Designing a nanobody against a Bacteroidota RidA family protein

The target was a RidA family protein from Bacteroidota, possibly a single domain of it. The site combined a helical stretch with neighbouring loops.

Target sequence: MIRQIKQAALIAVCVLAAYSCNRQAPKAPAATAPEKPEYFLLRPELEKMYGYTQAVRVGNIVKIGGVISIDDKGNLTGKGDYGQQLVNVYASLEKVLKYYGCTFDDVVLENIYTTSMAELQKNAAYRQKIYTHHFPTGSWIGVKELGLPDAMVEIELEALISKEQ

Starting nanobody (VHH, 119 residues): QVQLVESGGGLVQAGGTLKLSCAASGSISSLEIMAWYRQAPGKQRELVASILRGGGTNYADSVKGRFTISKDNAENTLYLRMNSLKPEDTAVYYCKAPLYEDGRLLSYWGQGTQVTVSS

This is the structural model for those sequences.
Amino acid sequence: MIRQIKQAALIAVCVLAAYSCNRQAPKAPAATAPEKPEYFLLRPELEKMYGYTQAVRVGNIVKIGGVISIDDKGNLTGKGDYGQQLVNVYASLEKVLKYYGCTFDDVVLENIYTTSMAELQKNAAYRQKIYTHHFPTGSWIGVKELGLPDAMVEIELEALISKEQ
Amino acid sequence: QVQLVESGGGLVQAGGTLKLSCAASGSISSLEIMAWYRQAPGKQRELVASILRGGGTNYADSVKGRFTISKDNAENTLYLRMNSLKPEDTAVYYCKAPLYEDGRLLSYWGQGTQVTVSS
């Protein structure tokens, strides 16, 4: 009798407490305009011809597709020179980030595709000049080839816009 | 190197069909991409369609669903089939064959063929 009364009272208290603890309504989603993608063509003639877009912003996220060491006419730059290709790739990535009002400090993901892991490791110290506060998450991936015969490194990024502008 | 000659242009009524050809002086089977461009009077040259060596195609929004790019490697010829033609399609149409040589993108262009679409 005493054990059954204590069990019933405990169950009733737990149900009321659980109900009271769960009465806090979820925050209603704010009615906002749909986020439209803002596309950016770094090299419009090449990108239109090959059928890709260099970057897109959706909300606070910027996604940058893979960049290789080419000039605005599509000529490979830094042929046979991994270090120079790496410098040129980061210079192109910086142009894309600047279009969206970002810097490398806003980068949260970096994937590097390389035809030589040994060359990437030899040249990786350059990234300390790029990421002066935090290194992003990401991967280093060895590949047999990239989209151009003499391209040695390709880098894609994601950035998070820290200021809501 | 590569010489490109366009043909098949002409005067056509709105809603009509034309098929453009681009004959190449050499093999096109190894070209990574070929493309059609057009230039309307007073406008800059614009991409119409492109085709990759593997067959993947890309189209300008203004021509999607109306135009079809294709190629015949045995005949070394690039094609553009243009259906449901509009007066806005009036332009000189150019064939382009970009080729990478020693890390440089060399672009070979045809002389162009006039397409005129009357209302």

Numbering runs sequentially along each chain, without an antibody scheme. Nothing was made or tested, and all structures and outcomes were computed.

At the start, the binder's Ile33, Ser50, Asn58, Lys96 and Pro98 met the target helix around Glu45, Lys48, Met49 and Tyr50. Its CDR3 residues Tyr100, Gly103 and Leu105 reached the target loops at Gly74 to Leu76 and Leu148. This design was the first lead.

Following P98D/Y100S, both in CDR3, the binder was predicted to bind far more weakly. Pro98 had rested on target Met49 and Tyr100 on target Leu148, and the variant had no reliable pose. Small polar residues plausibly suited these greasy partners poorly, though neither change could be blamed individually.

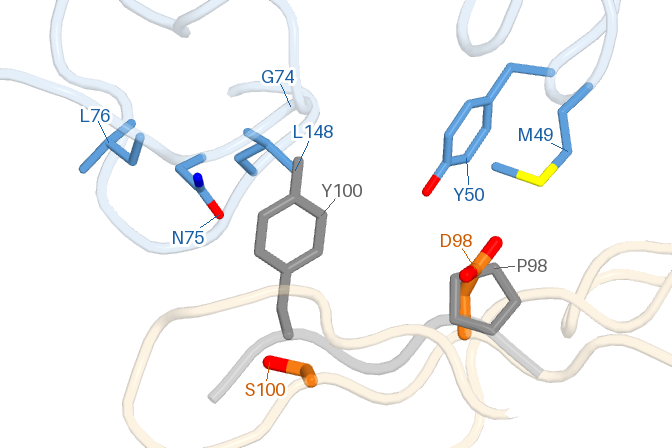
P98D/Y100S laid onto the earlier pose near target Met49 and Leu148, with old side chains gray, new ones orange and target residues blue. Here and below, any dashes link polar atoms that lie close in one sampled model; the description keeps to bonds found in a majority of the models.

The D102E variant showed poorer predicted binding. Asp102 in CDR3 had only grazed target Lys79. Glutamate kept the charge and added a methylene, yet its placement was uncertain, and that faint contact did not explain the loss.

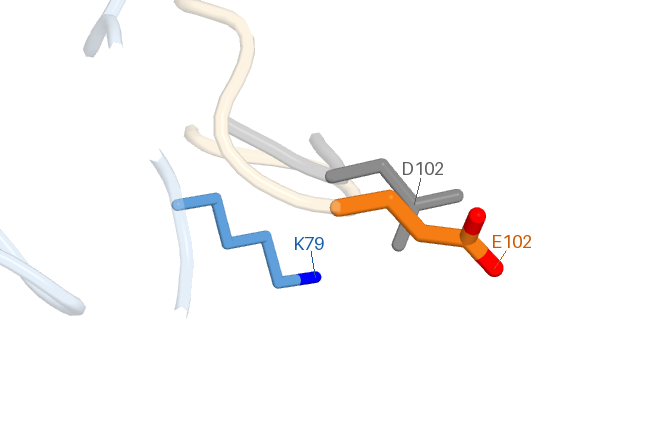
D102E beside target Lys79.

With L105V included, the binder was expected to fall far behind the current lead. Leu105 had lain against target Gly74 and hydrogen-bonded through its backbone to target Asn75. No convincing pose emerged, perhaps because the shorter, beta-branched valine fitted that loop badly.

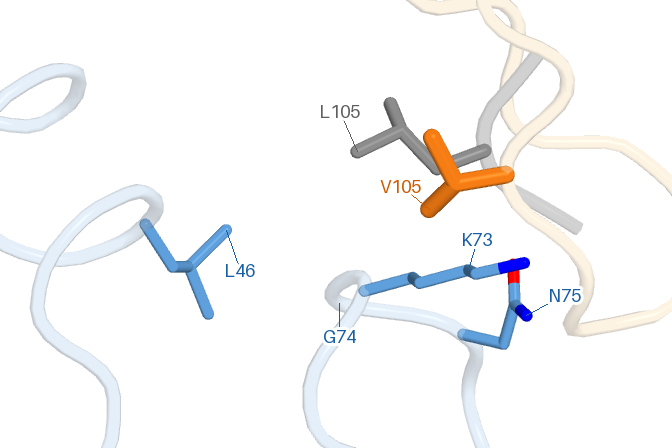
L105V near target Lys73, Gly74 and Asn75.

G103A seemed to diminish predicted affinity sharply. Gly103 had shared a backbone hydrogen bond with target Leu76. Alanine could in principle make the same bond, so the contacts offered no clear reason why the variant failed to settle.

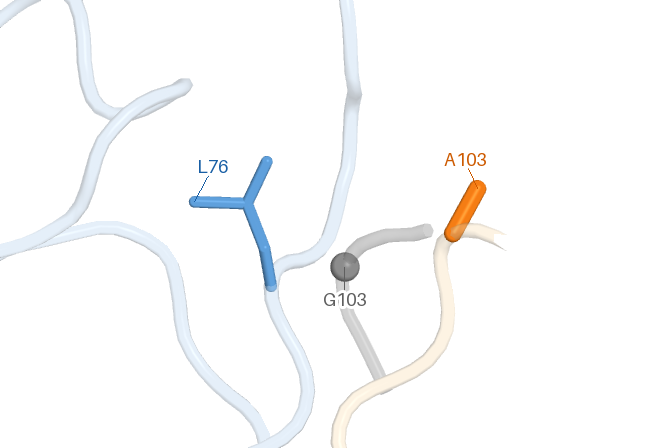
G103A laid onto the earlier pose beside target Leu76.

The next change was Y100L, and the modelled hold became much looser. The contact between Tyr100 and target Leu148 gave way to an uncertain pose. Leucine is also hydrophobic, which suggested that the ring's shape or its hydroxyl mattered.

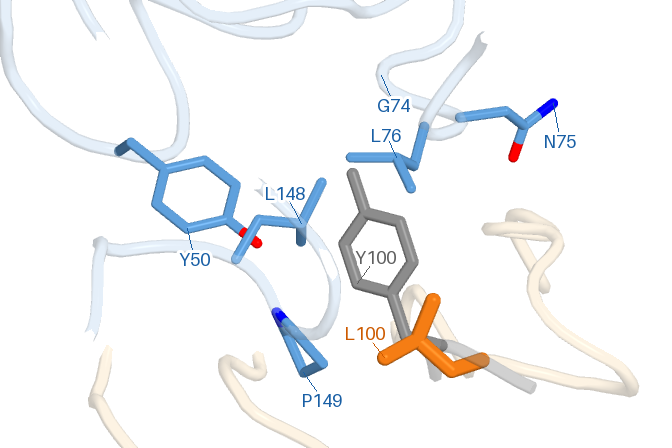
Y100L near target Leu76, Leu148 and Pro149.

Taken alone, N58S was predicted to bind less tightly than the current lead. Asn58 in CDR2 had hydrogen-bonded to the backbone of target Lys48. Serine may have been too short to do so, although the pose was too doubtful to tell.

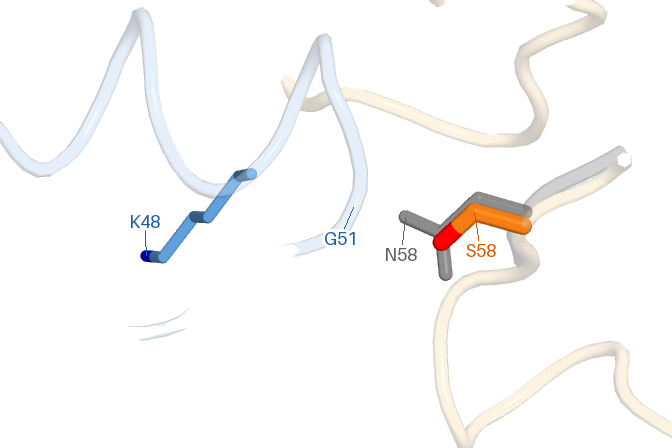
N58S near target Lys48 and Gly51.

Following R104E, computed binding was weaker. Arg104 in CDR3 had just brushed target Asn75, and the variant could not be placed reliably. The charge reversal may have been responsible, but so slight a contact could not establish that.

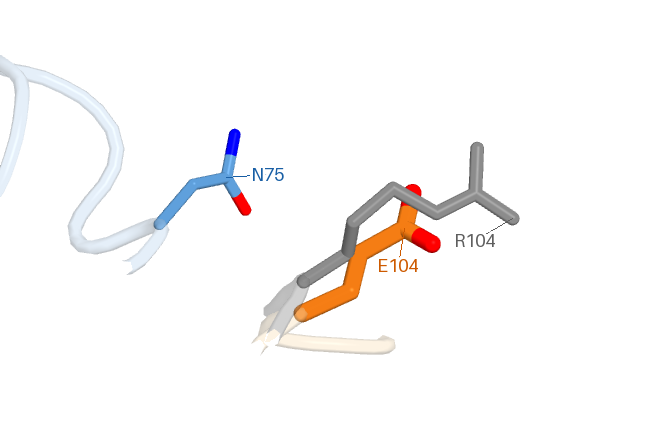
R104E beside target Asn75.

The D102G/L105N variant showed much poorer predicted binding. It removed the acid near target Lys79 and put a polar amide where leucine had covered target Gly74. With two changes and no dependable pose, the cause stayed open.

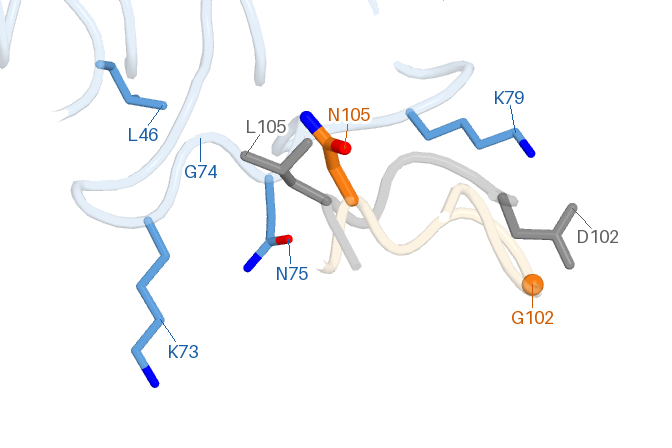
D102G/L105N laid onto the earlier pose near target Gly74, Asn75 and Lys79.

With I33W included, the binder was expected to trail the current lead badly. Ile33 in CDR1 had nestled against target Met49 and Tyr50. The variant found no clear binding position, probably because the indole was too bulky there.

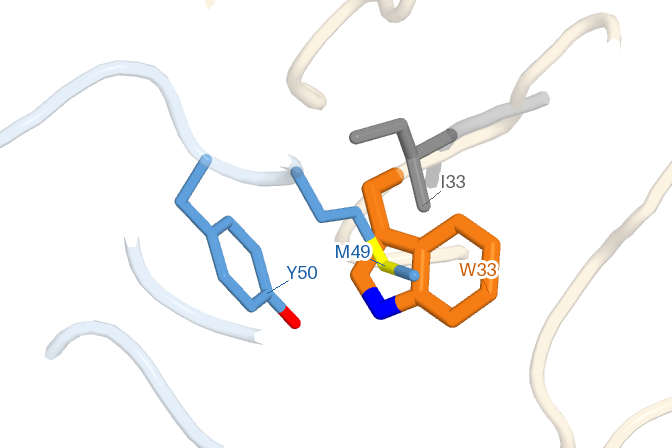
I33W against target Met49 and Tyr50.

N58E/Y100L seemed to cut predicted affinity severely. It altered the binder's partners for the target's Lys48 backbone and Leu148, leaving the pose unresolved. Y100L had done comparable damage alone, so this said little about glutamate at 58.

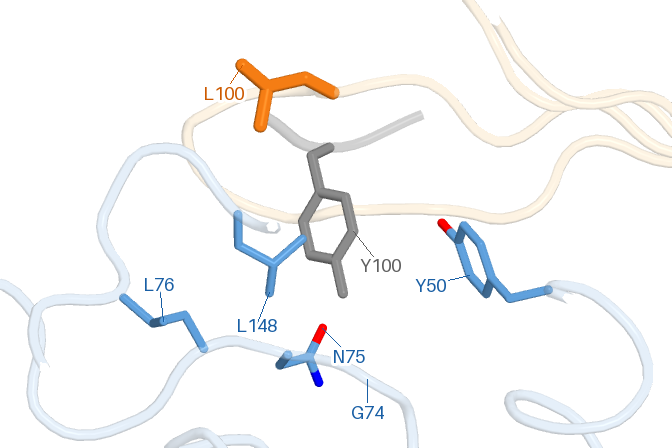
Y100L from the N58E/Y100L variant, laid onto the earlier pose near target Leu76 and Leu148.

Next came P98L, and the modelled hold became much tighter. Like proline, leucine contacted target Met49, but its larger, flexible side chain may have fitted the methionine better. Elsewhere, binder Glu32 gained packing and a hydrogen bond with target Tyr50, and binder Tyr37 bonded to target Glu45, while binder Lys96 left Met49. This variant became the current lead.

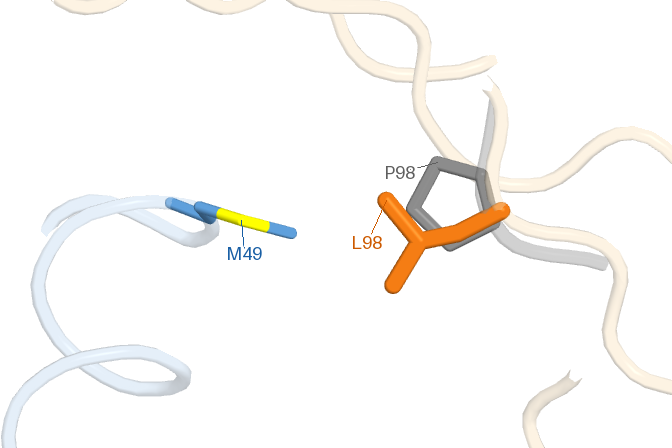
P98L against target Met49.

The I33V/R104K variant was predicted to bind more tightly than the current lead. Val33 still touched target Met49 and Tyr50, and Lys104 skimmed target Asn75 as arginine had. Binder Tyr100 gained packing on target Leu76 and a hydrogen bond to target Asp150, while binder Glu32 lost Tyr50. Neither change could be credited separately, and both were carried forward.

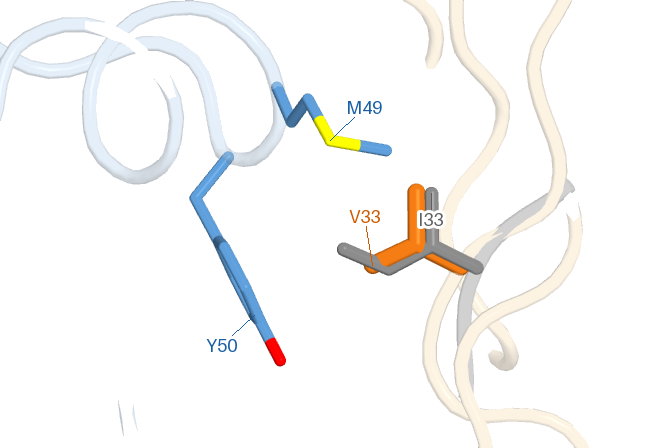
I33V from the I33V/R104K variant, against target Met49 and Tyr50.

Following L52Y/Y100I, predicted binding was far weaker. Leu52 in CDR2 had leaned on target Tyr50, while Tyr100 had contacted target Leu76, Leu148, Pro149 and Asp150. No trustworthy pose remained. Losing the tyrosine at 100 fitted the earlier results, but added bulk at 52 could also have contributed.

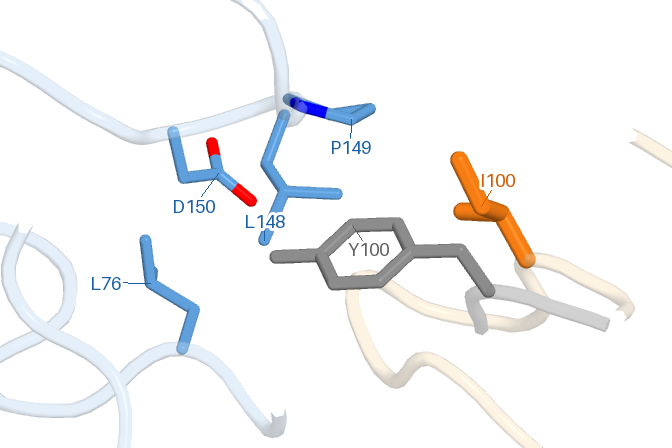
Y100I from the L52Y/Y100I variant, near target Leu76, Leu148, Pro149 and Asp150.

The S50V variant showed much poorer computed binding. In CDR2, valine kept serine's packing on target Met49 but could not replace its hydrogen bond to that residue's backbone, the likely cause of the drop. Binder Leu47 also lost Met49, and binder Tyr100 lost target Leu76.

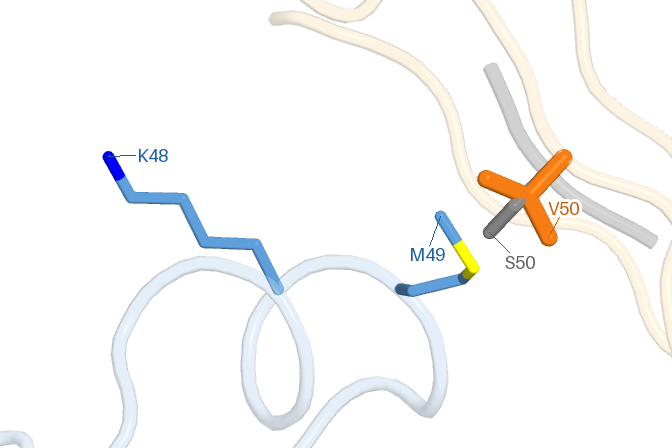
S50V beside target Lys48 and Met49.

With only L105N added, the binder was expected to underperform the current lead. Asparagine retained the contacts with target Gly74 and Asn75 and added a hydrogen bond to the target's Lys73 backbone. However, binder Tyr37 lost its bond to target Glu45, and binder Tyr100 left target Leu76. The new bond apparently did not make up for replacing leucine.

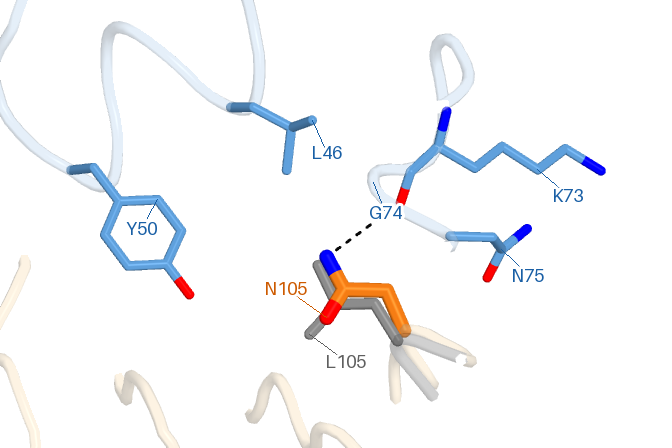
L105N near target Lys73, Gly74 and Asn75.

A35P seemed to leave predicted affinity about intact. Both residues at this CDR1 position scarcely reached target Met49. Binder Glu32 regained its hydrogen bond to target Tyr50, while the binder lost Val33's contact with Tyr50, Leu47's with Met49 and Lys96's salt bridge to target Glu45. The change was not kept.

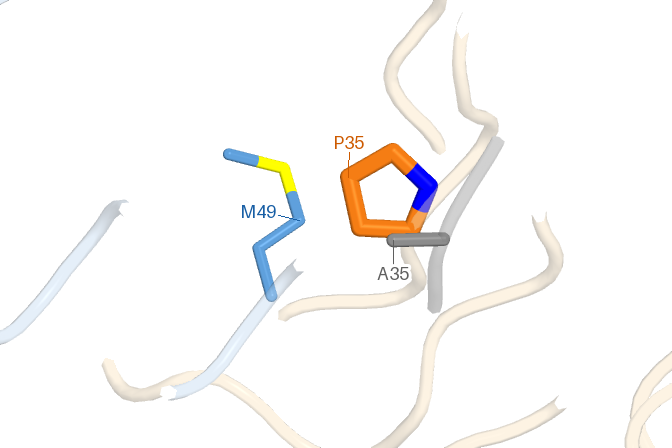
A35P near target Met49.

The next change was Y100W, and the modelled hold became looser. Tryptophan preserved the packing on target Leu76, Leu148 and Pro149 but lost the hydrogen bond to target Asp150. A ring apparently supplied the packing, with tyrosine's hydroxyl or smaller size adding something more.

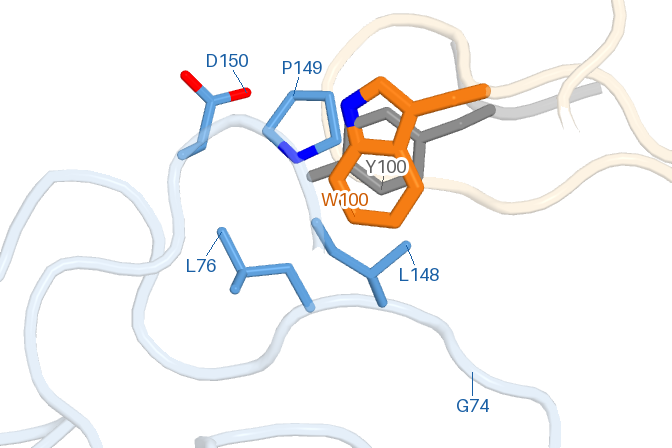
Y100W near target Leu76, Leu148, Pro149 and Asp150.

Taken alone, G103T was predicted to bind more tightly than the current lead, and it was kept. Threonine preserved the backbone bond to target Leu76 and added packing against Leu76 and target Lys79. Binder Glu32 regained its contacts with target Tyr50, while binder Tyr100 lost its bond to target Asp150. The extra packing may have helped, but alanine had fared badly here on the starting design, so either threonine's particular shape or the intervening changes probably mattered.

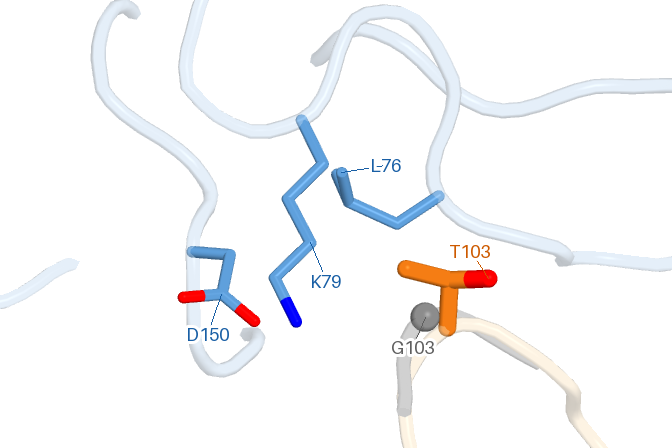
G103T near target Leu76, Lys79 and Asp150.

The best design overall carried I33V/P98L/G103T/R104K. It had a confidently modelled interface and far better predicted binding than the start.

Final sequence: QVQLVESGGGLVQAGGTLKLSCAASGSISSLEVMAWYRQAPGKQRELVASILRGGGTNYADSVKGRFTISKDNAENTLYLRMNSLKPEDTAVYYCKALLYEDTKLLSYWGQGTQVTVSS

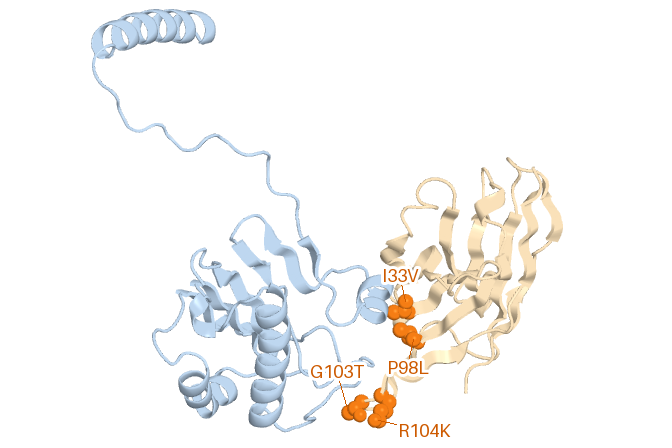
The final complex, with the target pale blue, the binder pale orange and side chains that differ from the start as orange spheres.

On the target's helix, the predictions favored enclosing Met49 and Tyr50 with moderately sized hydrophobic side chains. In the final model, binder Val33, Tyr37, Leu47, Lys96 and Leu98 surrounded Met49, while Glu32, Val33 and Leu52 met Tyr50. Leucine at 98 gave the largest predicted gain. Binder positions 50 and 58 favored serine and asparagine, both of which ended up hydrogen-bonded to the Met49 backbone.

On the target's loops, the predictions favored a CDR3 with backbone bonds to Asn75 and Leu76, supported by threonine at 103 and leucine at 105. Tyrosine was preferred at 100, where it finally packed on target Leu148 and bonded to the target's Gly74 backbone. Aspartate was favored at 102, ending in a salt bridge with target Lys79, and a basic residue appeared to suit 104.

The predictions argued against tryptophan at binder position 33, valine at 50, serine at 58, glutamate at 102 or 104, alanine at 103, and valine or asparagine at 105. No replacement tried for Tyr100 did as well, even when its packing survived.